User: What is the target, and which site is in question?

Model: It is UniProt protein O04291, or a domain of it. The site consists mainly of beta strands and a loop rich in proline and serine.

User: The target sequence is: DANNPAGLLSIAEEALAEFLSKATGTAVDWVQMIGMKPGPDSIGIVAISRNCSGIAARACGLVSLEPMKVAEILKDRPSWLRDCRSVDTLSVIPAGNGGTIELIYTQMYAPTTLAAARDFWTLRYSTCLEDGSYVVCERSLTSATGGPTGPPSSNFVRAEMKPSGFLIRPCDGGGSILHIVDHVDLDAWSVPEVMRPLYESSKILAQKMTVAALRHVRQIAQETSGEVQ

The starting antibody Fv is: VH: QVQLVQSGAEVKKPGASVKVSCKGSGYTFTAYYMYWVRQAPGQGLEWIGYINPNSGATTYNQKFKDRATMTVDKSISTAYMELSRLRSDDTAVYYCTRSGSEYPFYMDVWGQGTLVTVSS VL: DIVMTQSPDSLAVSLGERATINCKSSQSVFYSSNNKNYLTWYQQKPGQPPKLLIYWASTRESGVPDRFSGSGSGTDFTLTISSLQAEDVAVYHCQQYYSLPFTFGQGTKLEIK

Predicted structure:
């Protein structure tokens, strides 16, 4: 029941499709971030959504690690996202064709003293595409999606992650092109109307997640390939 | 009008491979999963697997995993299923069929079927 | 794998009479999170591909006559044709889509008595 493989796989495949359309397509109306400069440490394209529910951020950049290694690094969210308090993987379900479905409970530190700390109950789907690309995508499980009920959120406000994640494409000659989408809804209903400017904290979080992930992977790649003295 | 049109009948020898095509029309090809199902003469239906035509992601029945390959060419709204190392018990009508929703649930539209005969 | 077992393997029913076909699954195909039974019925006439009749155990596909109905939950399901007509001669298949691999019943051949 709670671990219905076909139902969970259906949720996972839908999340994958929506994520890919955001990562490489025009499914969301993106506004490119002003002031991002090209250079060795630059983030390729950084954009923030408009005219969609919640806040979405997108980034793209080159990294000098193979796709599987990048995926492995980014699945360890506390290692690269400072605001992540804990990640607890409650279930791991093999999917056909080598994929993996994980049911994950994540707790975040409060972004400000005026906003409650959020938690997330999510399905994370990891798989390898036919062209050698790796995908790690994730979305919240809610009553609308189906799937098992998560842990109770005492002391946290349950937030929603819309299909988000990493598309990691191999490059000729080695390395990867990393595409990142972070799409979150921090449940503005829990924030009093006078505090609605705190929606900027949701925008900042989405942007921080995309930039932190890319910078972390690049730092590891530099340490590995450069053999820093 | 939603329609799935498959390639014509094939006669193959044991050990060969066959590739069946399935062209979809009248709907958004990339929005619905595509299944492959076969039916040996006088027998029941057997699910081979499904493919997400947008991402190309595939899921196979373990029975076929080492011999079947499902692909799509979304530029021409066409799905393919290739079965290798054919045996006489692979003789069957092979159907493509699409999901009745954007989820890989029930199957609402079926192709006309492609007879594959494997004989020495 | 979930084994789907239909009964009977074949039956003959007079025109205008009720036909009843049973399908049992080796495991429950009911998913409590969405209150749905992941079970489908198909009709297959000679020389034709299967045609969807009923999904979610009891939801009739568009264009399917009212005489077809599906019922049951969990492991036990029934397809009923309330007043058999000549064009209903076919093999009927049940199928679960609850877990992989998707599996079909062996089929029930329905004939006019």
């Amino acid at each position: 029941d709670a671990n219905n493989p076909a139902g969970l796989l259906s949720i996972a495949e839908e999340a994958l499709a929506e994520f890919l359309s955001k990562a490489t397509g025009t499914a969301v109306d993106w506004v490119q971030m002003i002031g991002m400069k090209p250079g060795p440490d630059s983030i390729g394209i950084v954009a923030i959504s408009r005219n969609c529910s919640g806040i979405a951020a997108r980034a793209c950049g080159l990294v000098s690690l193979e796709p599987m290694k990048v995926a492995e690094i980014l699945k360890d969210r506390p290692s690269w996202l400072r605001d992540c308090r804990s990640v607890d993987t409650l279930s791991v379900i093999p999917a056909g064709n080598g994929g993996t479905i994980e049911l994950i409970y994540t707790q975040m530190y409060a972004p400000t003293t005026l906003a409650a700390a959020r938690d997330f109950w999510t399905l994370r789907y990891s798989t390898c595409l036919e062209d050698g690309s790796y995908v790690v995508c994730e979305r919240s499980l809610t009553s609308a999606t189906g799937g098992p009920t998560g842990p109770p959120s005492s002391n946290f406000v349950r937030a929603e992650m819309k299909p988000s994640g990493f598309l990691i494409r191999p490059c000729d000659g080695g390395g990867s092109i990393l595409h990142i989408v972070d799409h979150v809804d921090l449940d503005a209903w829990s924030v009093p109307e006078v505090m609605r400017p705190l929606y900027e904290s949701s925008k900042i979080l989405a942007q921080k997640m995309t930039v932190a992930a890319l910078r972390h992977v690049r730092q590891i790649a530099q340490e590995t390939s450069g053999e820093v003295q | 009008q939603v329609q799935l049109v498959q390639s014509g009948a094939e006669v193959k020898k044991p050990g060969a491979s066959v590739k069946v095509s399935c062209k979809g029309s009248g709907y958004t090809f990339t929005a619905y999963y595509m299944y492959w199902v076969r039916q040996a003469p006088g027998q029941g239906l057997e699910w081979i697997g499904y493919i997400n035509p947008n991402s190309g992601a595939t899921t196979y029945n373990q029975k076929f995993k080492d011999r079947a390959t499902m692909t799509v060419d979304k530029s021409i709204s066409t799905a393919y299923m290739e079965l290798s190392r054919l045996r006489s018990d692979d003789t069957a009508v092979y159907y493509c069929t699409r999901s009745g929703s954007e989820y890989p649930f029930y199957m609402d539209v079926w192709g006309q079927g492609t007879l594959v005969t494997v004989s020495s | 794998d979930i084994v789907m077992t239909q009964s009977p393997d074949s039956l003959a029913v007079s025109l205008g009479e009720r036909a009843t076909i049973n399908c049992k699954s080796s495991q429950s195909v009911f998913y409590s999170s969405n209150n749905k039974n992941y079970l489908t019925w198909y009709q297959q006439k000679p020389g034709q591909p299967p045609k969807l009749l009923i999904y979610w155990a009891s939801t009739r596909e568009s264009g399917v006559p009212d005489r077809f109905s599906g019922s049951g939950s969990g492991t036990d399901f029934t397809l009923t044709i309330s007043s058999l007509q000549a064009e209903d001669v076919a093999v009927y298949h049940c199928q679960q889509y609850y877990s992989l691999p998707f599996t079909f019943g062996q089929g029930t051949k329905l004939e006019i008595k």

How should I read the results?

Model: All structures and effects come from a structure prediction model, so real binding may differ. H: and L: mark the binder's heavy and light chains, numbered sequentially, and target residues have no prefix. Each step edits the template, the best design so far.

User: What does H:A31S do?

Model: H:A31, in CDR-H1, has no assignable contacts because the starting antibody cannot be placed reliably on the target. Predicted affinity stays equally poor. An added hydroxyl does not settle the placement, and the edit is dropped.

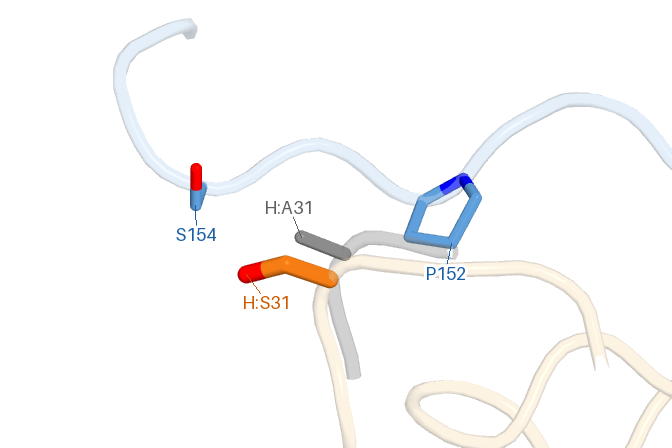
H:A31S is overlaid near P152 and S154, with the old side chain gray, the new one orange and target residues blue. Here and below, any dashes link polar atoms that lie close in one sampled model; some don't hold up in repeat predictions, and the text doesn't count them.

User: And H:F105H with L:S33R?

Model: These CDR-H3 and CDR-L1 residues likewise have no known partners. The predicted effect is neutral. Placement remains uncertain with the histidine and arginine, so the start is still the template.

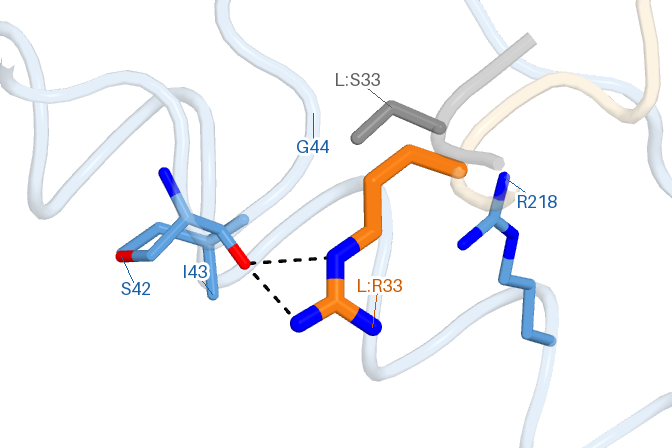
An overlay shows L:S33R with S42, I43, G44 and R218.

User: What about H:A57G, H:S99E, H:Y103K and H:F105H together?

Model: The first lies in CDR-H2 and the rest in CDR-H3, all without defined contacts beforehand. Predicted affinity rises sharply, and this becomes the template.

H:K103 now rests against Y105 and P151, and H:H105 against L90, while H:G57 grazes T149 and H:E99 grazes P152. Lysine's flexible hydrocarbon stem may fit against those rings better than a rigid tyrosine, but no single edit can take the credit.

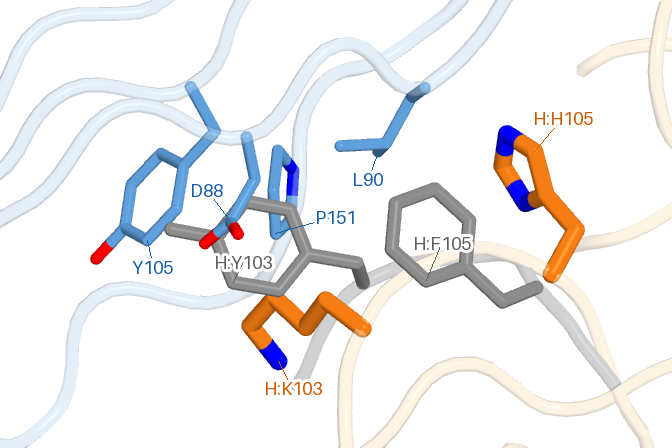
H:Y103K and H:F105H are overlaid beside D88, L90, Y105 and P151.

User: How do H:A31M, H:T59Y, H:H105E and L:S99I fare?

Model: H:A31 brushes P152 and S154, and H:H105 lies against L90. H:T59 in CDR-H2 contacts P148 and hydrogen-bonds to the T149 backbone, while L:S99 in CDR-L3 bonds to the V92 backbone. The variant is predicted to bind far more weakly and is discarded. It has no reliable placement, perhaps because bulky side chains disrupt close backbone bonds or glutamate suits the nonpolar L90 poorly.

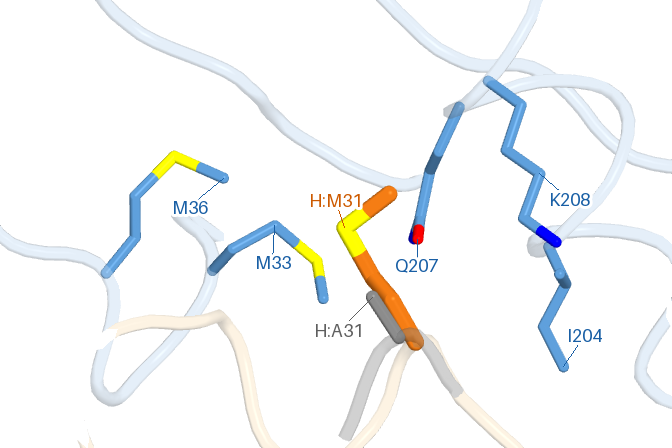
An overlay shows H:A31M with M33, M36, I204, Q207 and K208.

User: What follows from H:N52F, H:T58E, H:K103M and L:Y31W?

Model: In CDR-H2, H:N52 bonds to the G150 backbone and contacts P152, and H:T58 skims T149. H:K103 meets Y105 and P151. L:Y31 in CDR-L1 lies across T89, V92 and E102, hydrogen-bonding to E102. Predicted affinity falls steeply, so the template stays. No dependable arrangement remains. Losing the asparagine amide and tyrosine hydroxyl is a plausible cause, though the edits cannot be separated.

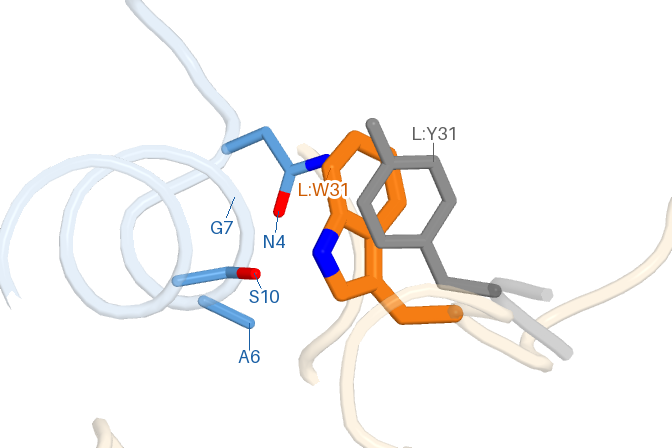
L:Y31W is overlaid near N4, A6, G7 and S10.

User: And H:A31G, H:E99S, L:F30L and L:F102L?

Model: H:A31 lightly touches P152 and S154, and H:E99 just reaches P152. The phenylalanines, in CDR-L1 and CDR-L3, make no lasting target contact. Predicted affinity is slightly higher, and all four edits carry forward.

Of the new residues, only H:G31 touches the target, faintly, at P152. Hydrogen bonds from L:Y98 to S91 and L:S99 to V92 disappear, so the contacts do not explain the gain.

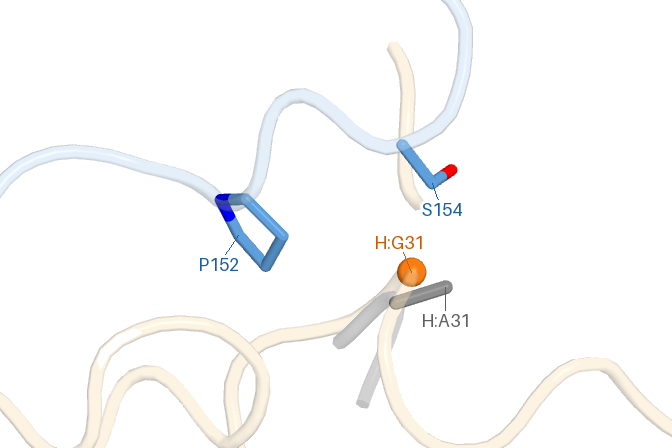
H:A31G appears beside P152 and S154.

User: What happens with H:N54D and H:K103S?

Model: H:N54 in CDR-H2 grazes P152 and S153, and in this template H:K103 only brushes D88. The predicted effect is negative, and neither edit is kept.

H:D54 retains the light contacts, while H:S103 has no steady partner. Hydrogen bonds appear from H:H105 to the L90 backbone and from the L:Y98 backbone to S91. The shorter side chain at H:103, or the shift toward negative charge, may outweigh them.

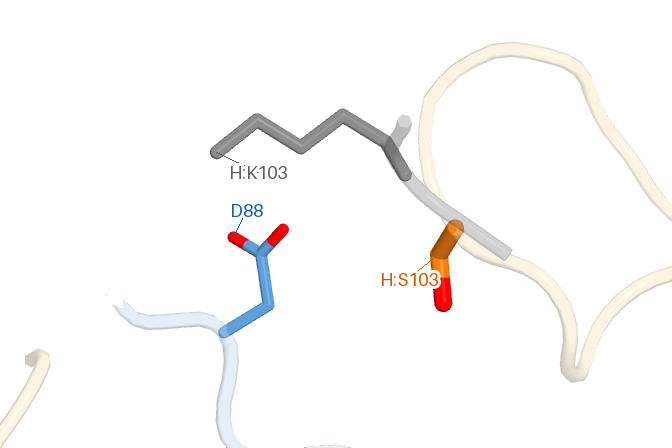
H:K103S is shown with D88.

User: Suppose H:K103S comes with H:S55Y instead?

Model: H:S55 in CDR-H2 skims T149, as H:K103 does D88. Predicted affinity is lower, leaving the template unchanged.

H:Y55 grazes S153, and H:S103 sits against Y105 and P151. H:Q62 and H:K65 also reach D1, and L:Y31 bonds to K75. These added contacts leave the decline unexplained.

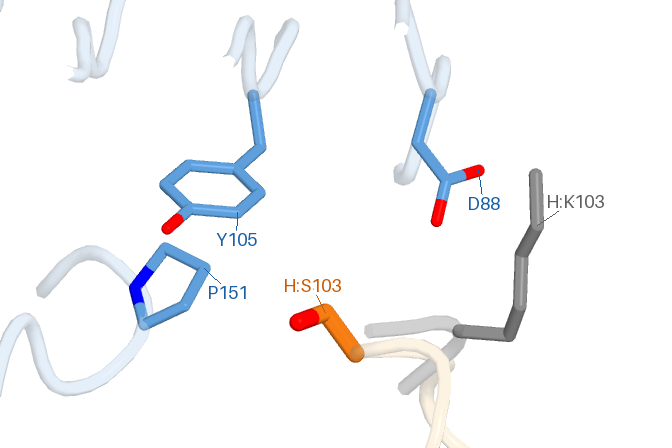
H:K103S is drawn with D88, Y105 and P151.

User: And H:Y50F with H:K103S?

Model: H:Y50 in CDR-H2 presses on T149 and hydrogen-bonds to its backbone, while H:K103 just reaches D88. This pair is predicted to be very harmful and is dropped.

The antibody shifts, and neither new residue holds a target contact. Phenylalanine lacks the hydroxyl for that backbone bond, which probably explains the greater loss than in the previous two steps, although H:Y50F is not tested alone.

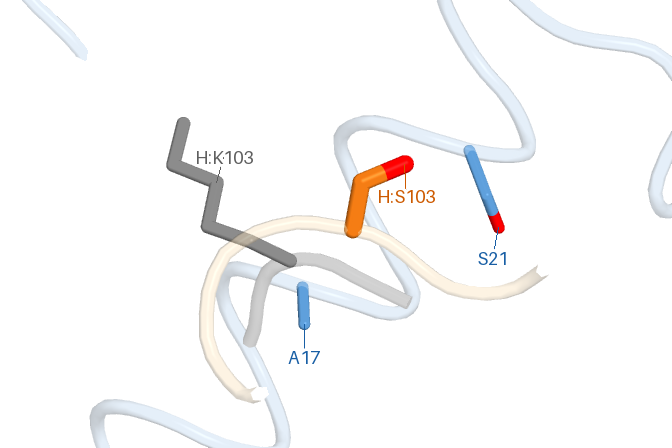
An overlay shows H:K103S with A17 and S21.

User: What do H:G31D and L:S99N do?

Model: H:G31 has only a glancing contact with P152, as does L:S99 with S91 and V92. This design is predicted to bind slightly more tightly and becomes the template.

H:D31 hydrogen-bonds to S154, L:N99 to the V92 backbone, and L:Y31 gains a bond to K75. Modestly longer polar side chains may bridge gaps that glycine and serine leave open, though their separate shares are unknown.

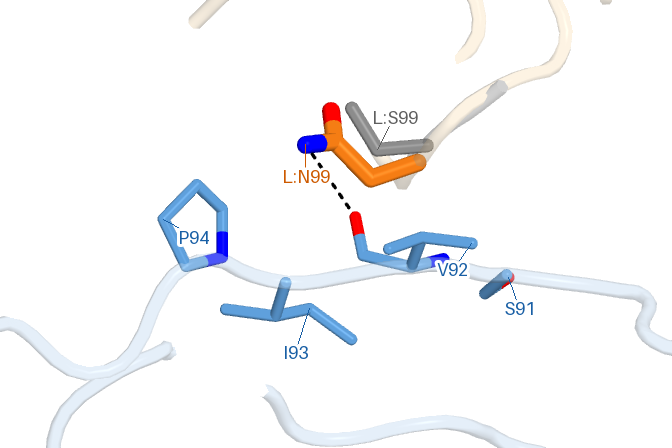
L:S99N appears alongside S91, V92, I93 and P94.

User: How about H:D31G, H:K103R and L:N99S?

Model: H:D31 and L:N99 hold those bonds to S154 and V92, and H:K103 again rests on Y105 and P151. Predicted affinity falls slightly, so the template stands.

H:R103 forms a salt bridge with D88 and contacts Y105, and H:K65 meets D1. However, H:G31 merely brushes P152, L:S99 merely brushes V92, and L:Y31 leaves T100. The lost hydrogen bonds may mask any benefit from arginine.

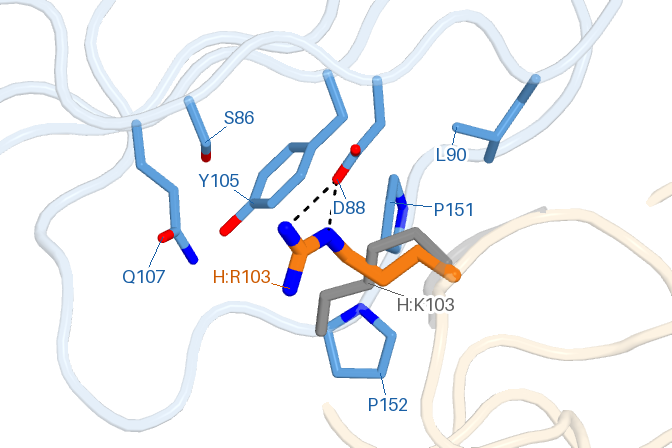
H:K103R is shown among D88, L90, Y105 and P151.

User: What about L:Y31V alone?

Model: L:Y31 lies against T89, V92, T100 and E102, and hydrogen-bonds to K75 and E102. Predicted affinity is far lower, and tyrosine stays. With valine, the antibody has no trustworthy placement. This single edit shows that the position matters, probably because valine supplies neither the broad ring nor its hydroxyl.

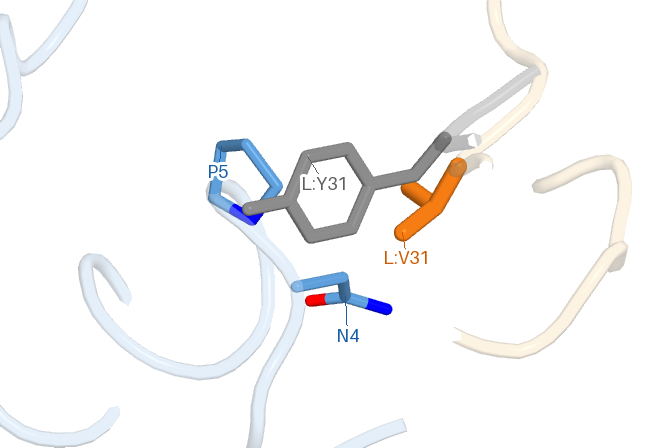
L:Y31V is overlaid near N4 and P5.

User: And H:D31G, H:K103S and L:N99T?

Model: The template residues engage S154, the Y105 and P151 rings, and the V92 backbone, respectively. The combination is predicted to be harmful and is not kept.

L:T99 preserves the backbone bond, H:S103 bonds to D88, and H:G31 grazes P152. H:P104 gains contact with L90, and H:H105 bonds to D88 and the T89 backbone. Meanwhile H:Y33 loses L90 and L:Y31 loses its K75 bond. Those losses, with the S154 bond, may cost more than the new CDR-H3 contacts return.

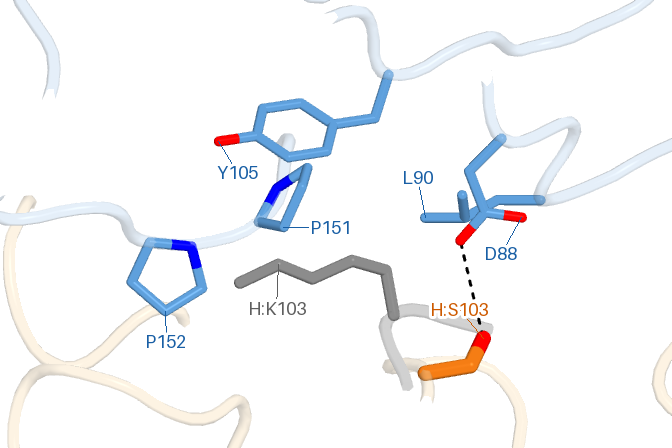
H:K103S appears with D88, L90, Y105, P151 and P152.

User: What does H:T97A change?

Model: H:T97, at the base of CDR-H3, has no persistent target contact. Predicted affinity is about the same, and the template keeps threonine. Alanine has no steady partner either, which likely explains the tolerance.

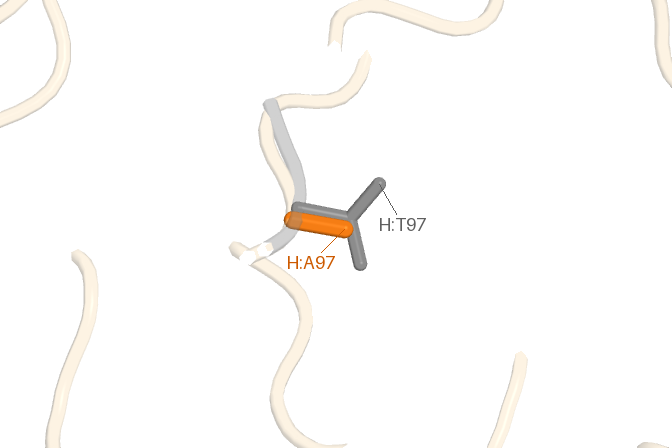
H:T97A is shown with no target residue close enough to draw.

User: Which design is best overall?

Model: It is the template formed by H:G31D and L:S99N: VH: QVQLVQSGAEVKKPGASVKVSCKGSGYTFTDYYMYWVRQAPGQGLEWIGYINPNSGGTTYNQKFKDRATMTVDKSISTAYMELSRLRSDDTAVYYCTRSGSEKPHYMDVWGQGTLVTVSS VL: DIVMTQSPDSLAVSLGERATINCKSSQSVLYSSNNKNYLTWYQQKPGQPPKLLIYWASTRESGVPDRFSGSGSGTDFTLTISSLQAEDVAVYHCQQYYNLPLTFGQGTKLEIK

Relative to the start, it carries H:A31D, H:A57G, H:Y103K, H:F105H, L:F30L, L:S99N and L:F102L. Its predicted affinity is far higher, and its interface is modelled with confidence.

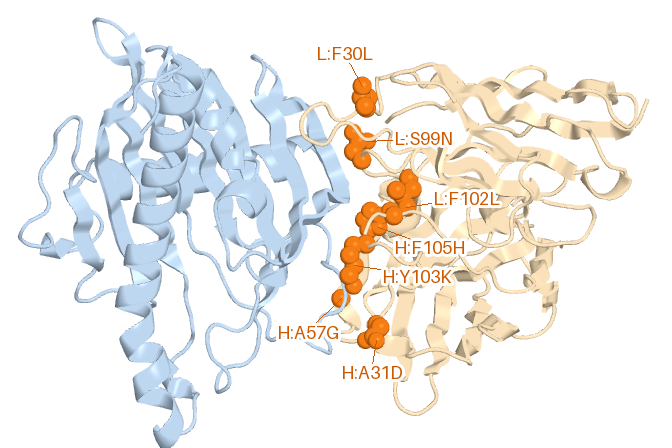
The whole complex shows the target in pale blue, the binder in pale orange and side chains differing from the start as orange spheres.

User: What does this target want from a binder?

Model: The predictions favor aromatic packing combined with hydrogen bonds to exposed backbone. On the strands, tyrosine at L:31 has the clearest support, covering T89, V92 and T100 while bonding to K75 and E102. L:Y38 bonds to the backbone of T89, and L:Y98 and L:N99 to that of V92.

Along the P148 to P152 loop, H:Y33, H:Y50, H:N52 and H:T59 both pack and bond to backbone, flanked by H:N54 and L:L100. Combined edits suggest a preference for aspartate at H:31, reaching S154, and a long side chain such as lysine at H:103, against Y105 and P151.

The predictions argue against valine at L:31 and against combinations that remove the polar groups of H:Y50 or H:N52, put bulky residues at H:59 and L:99, or shorten H:K103 to serine. Extra contacts alone do not ensure higher predicted affinity.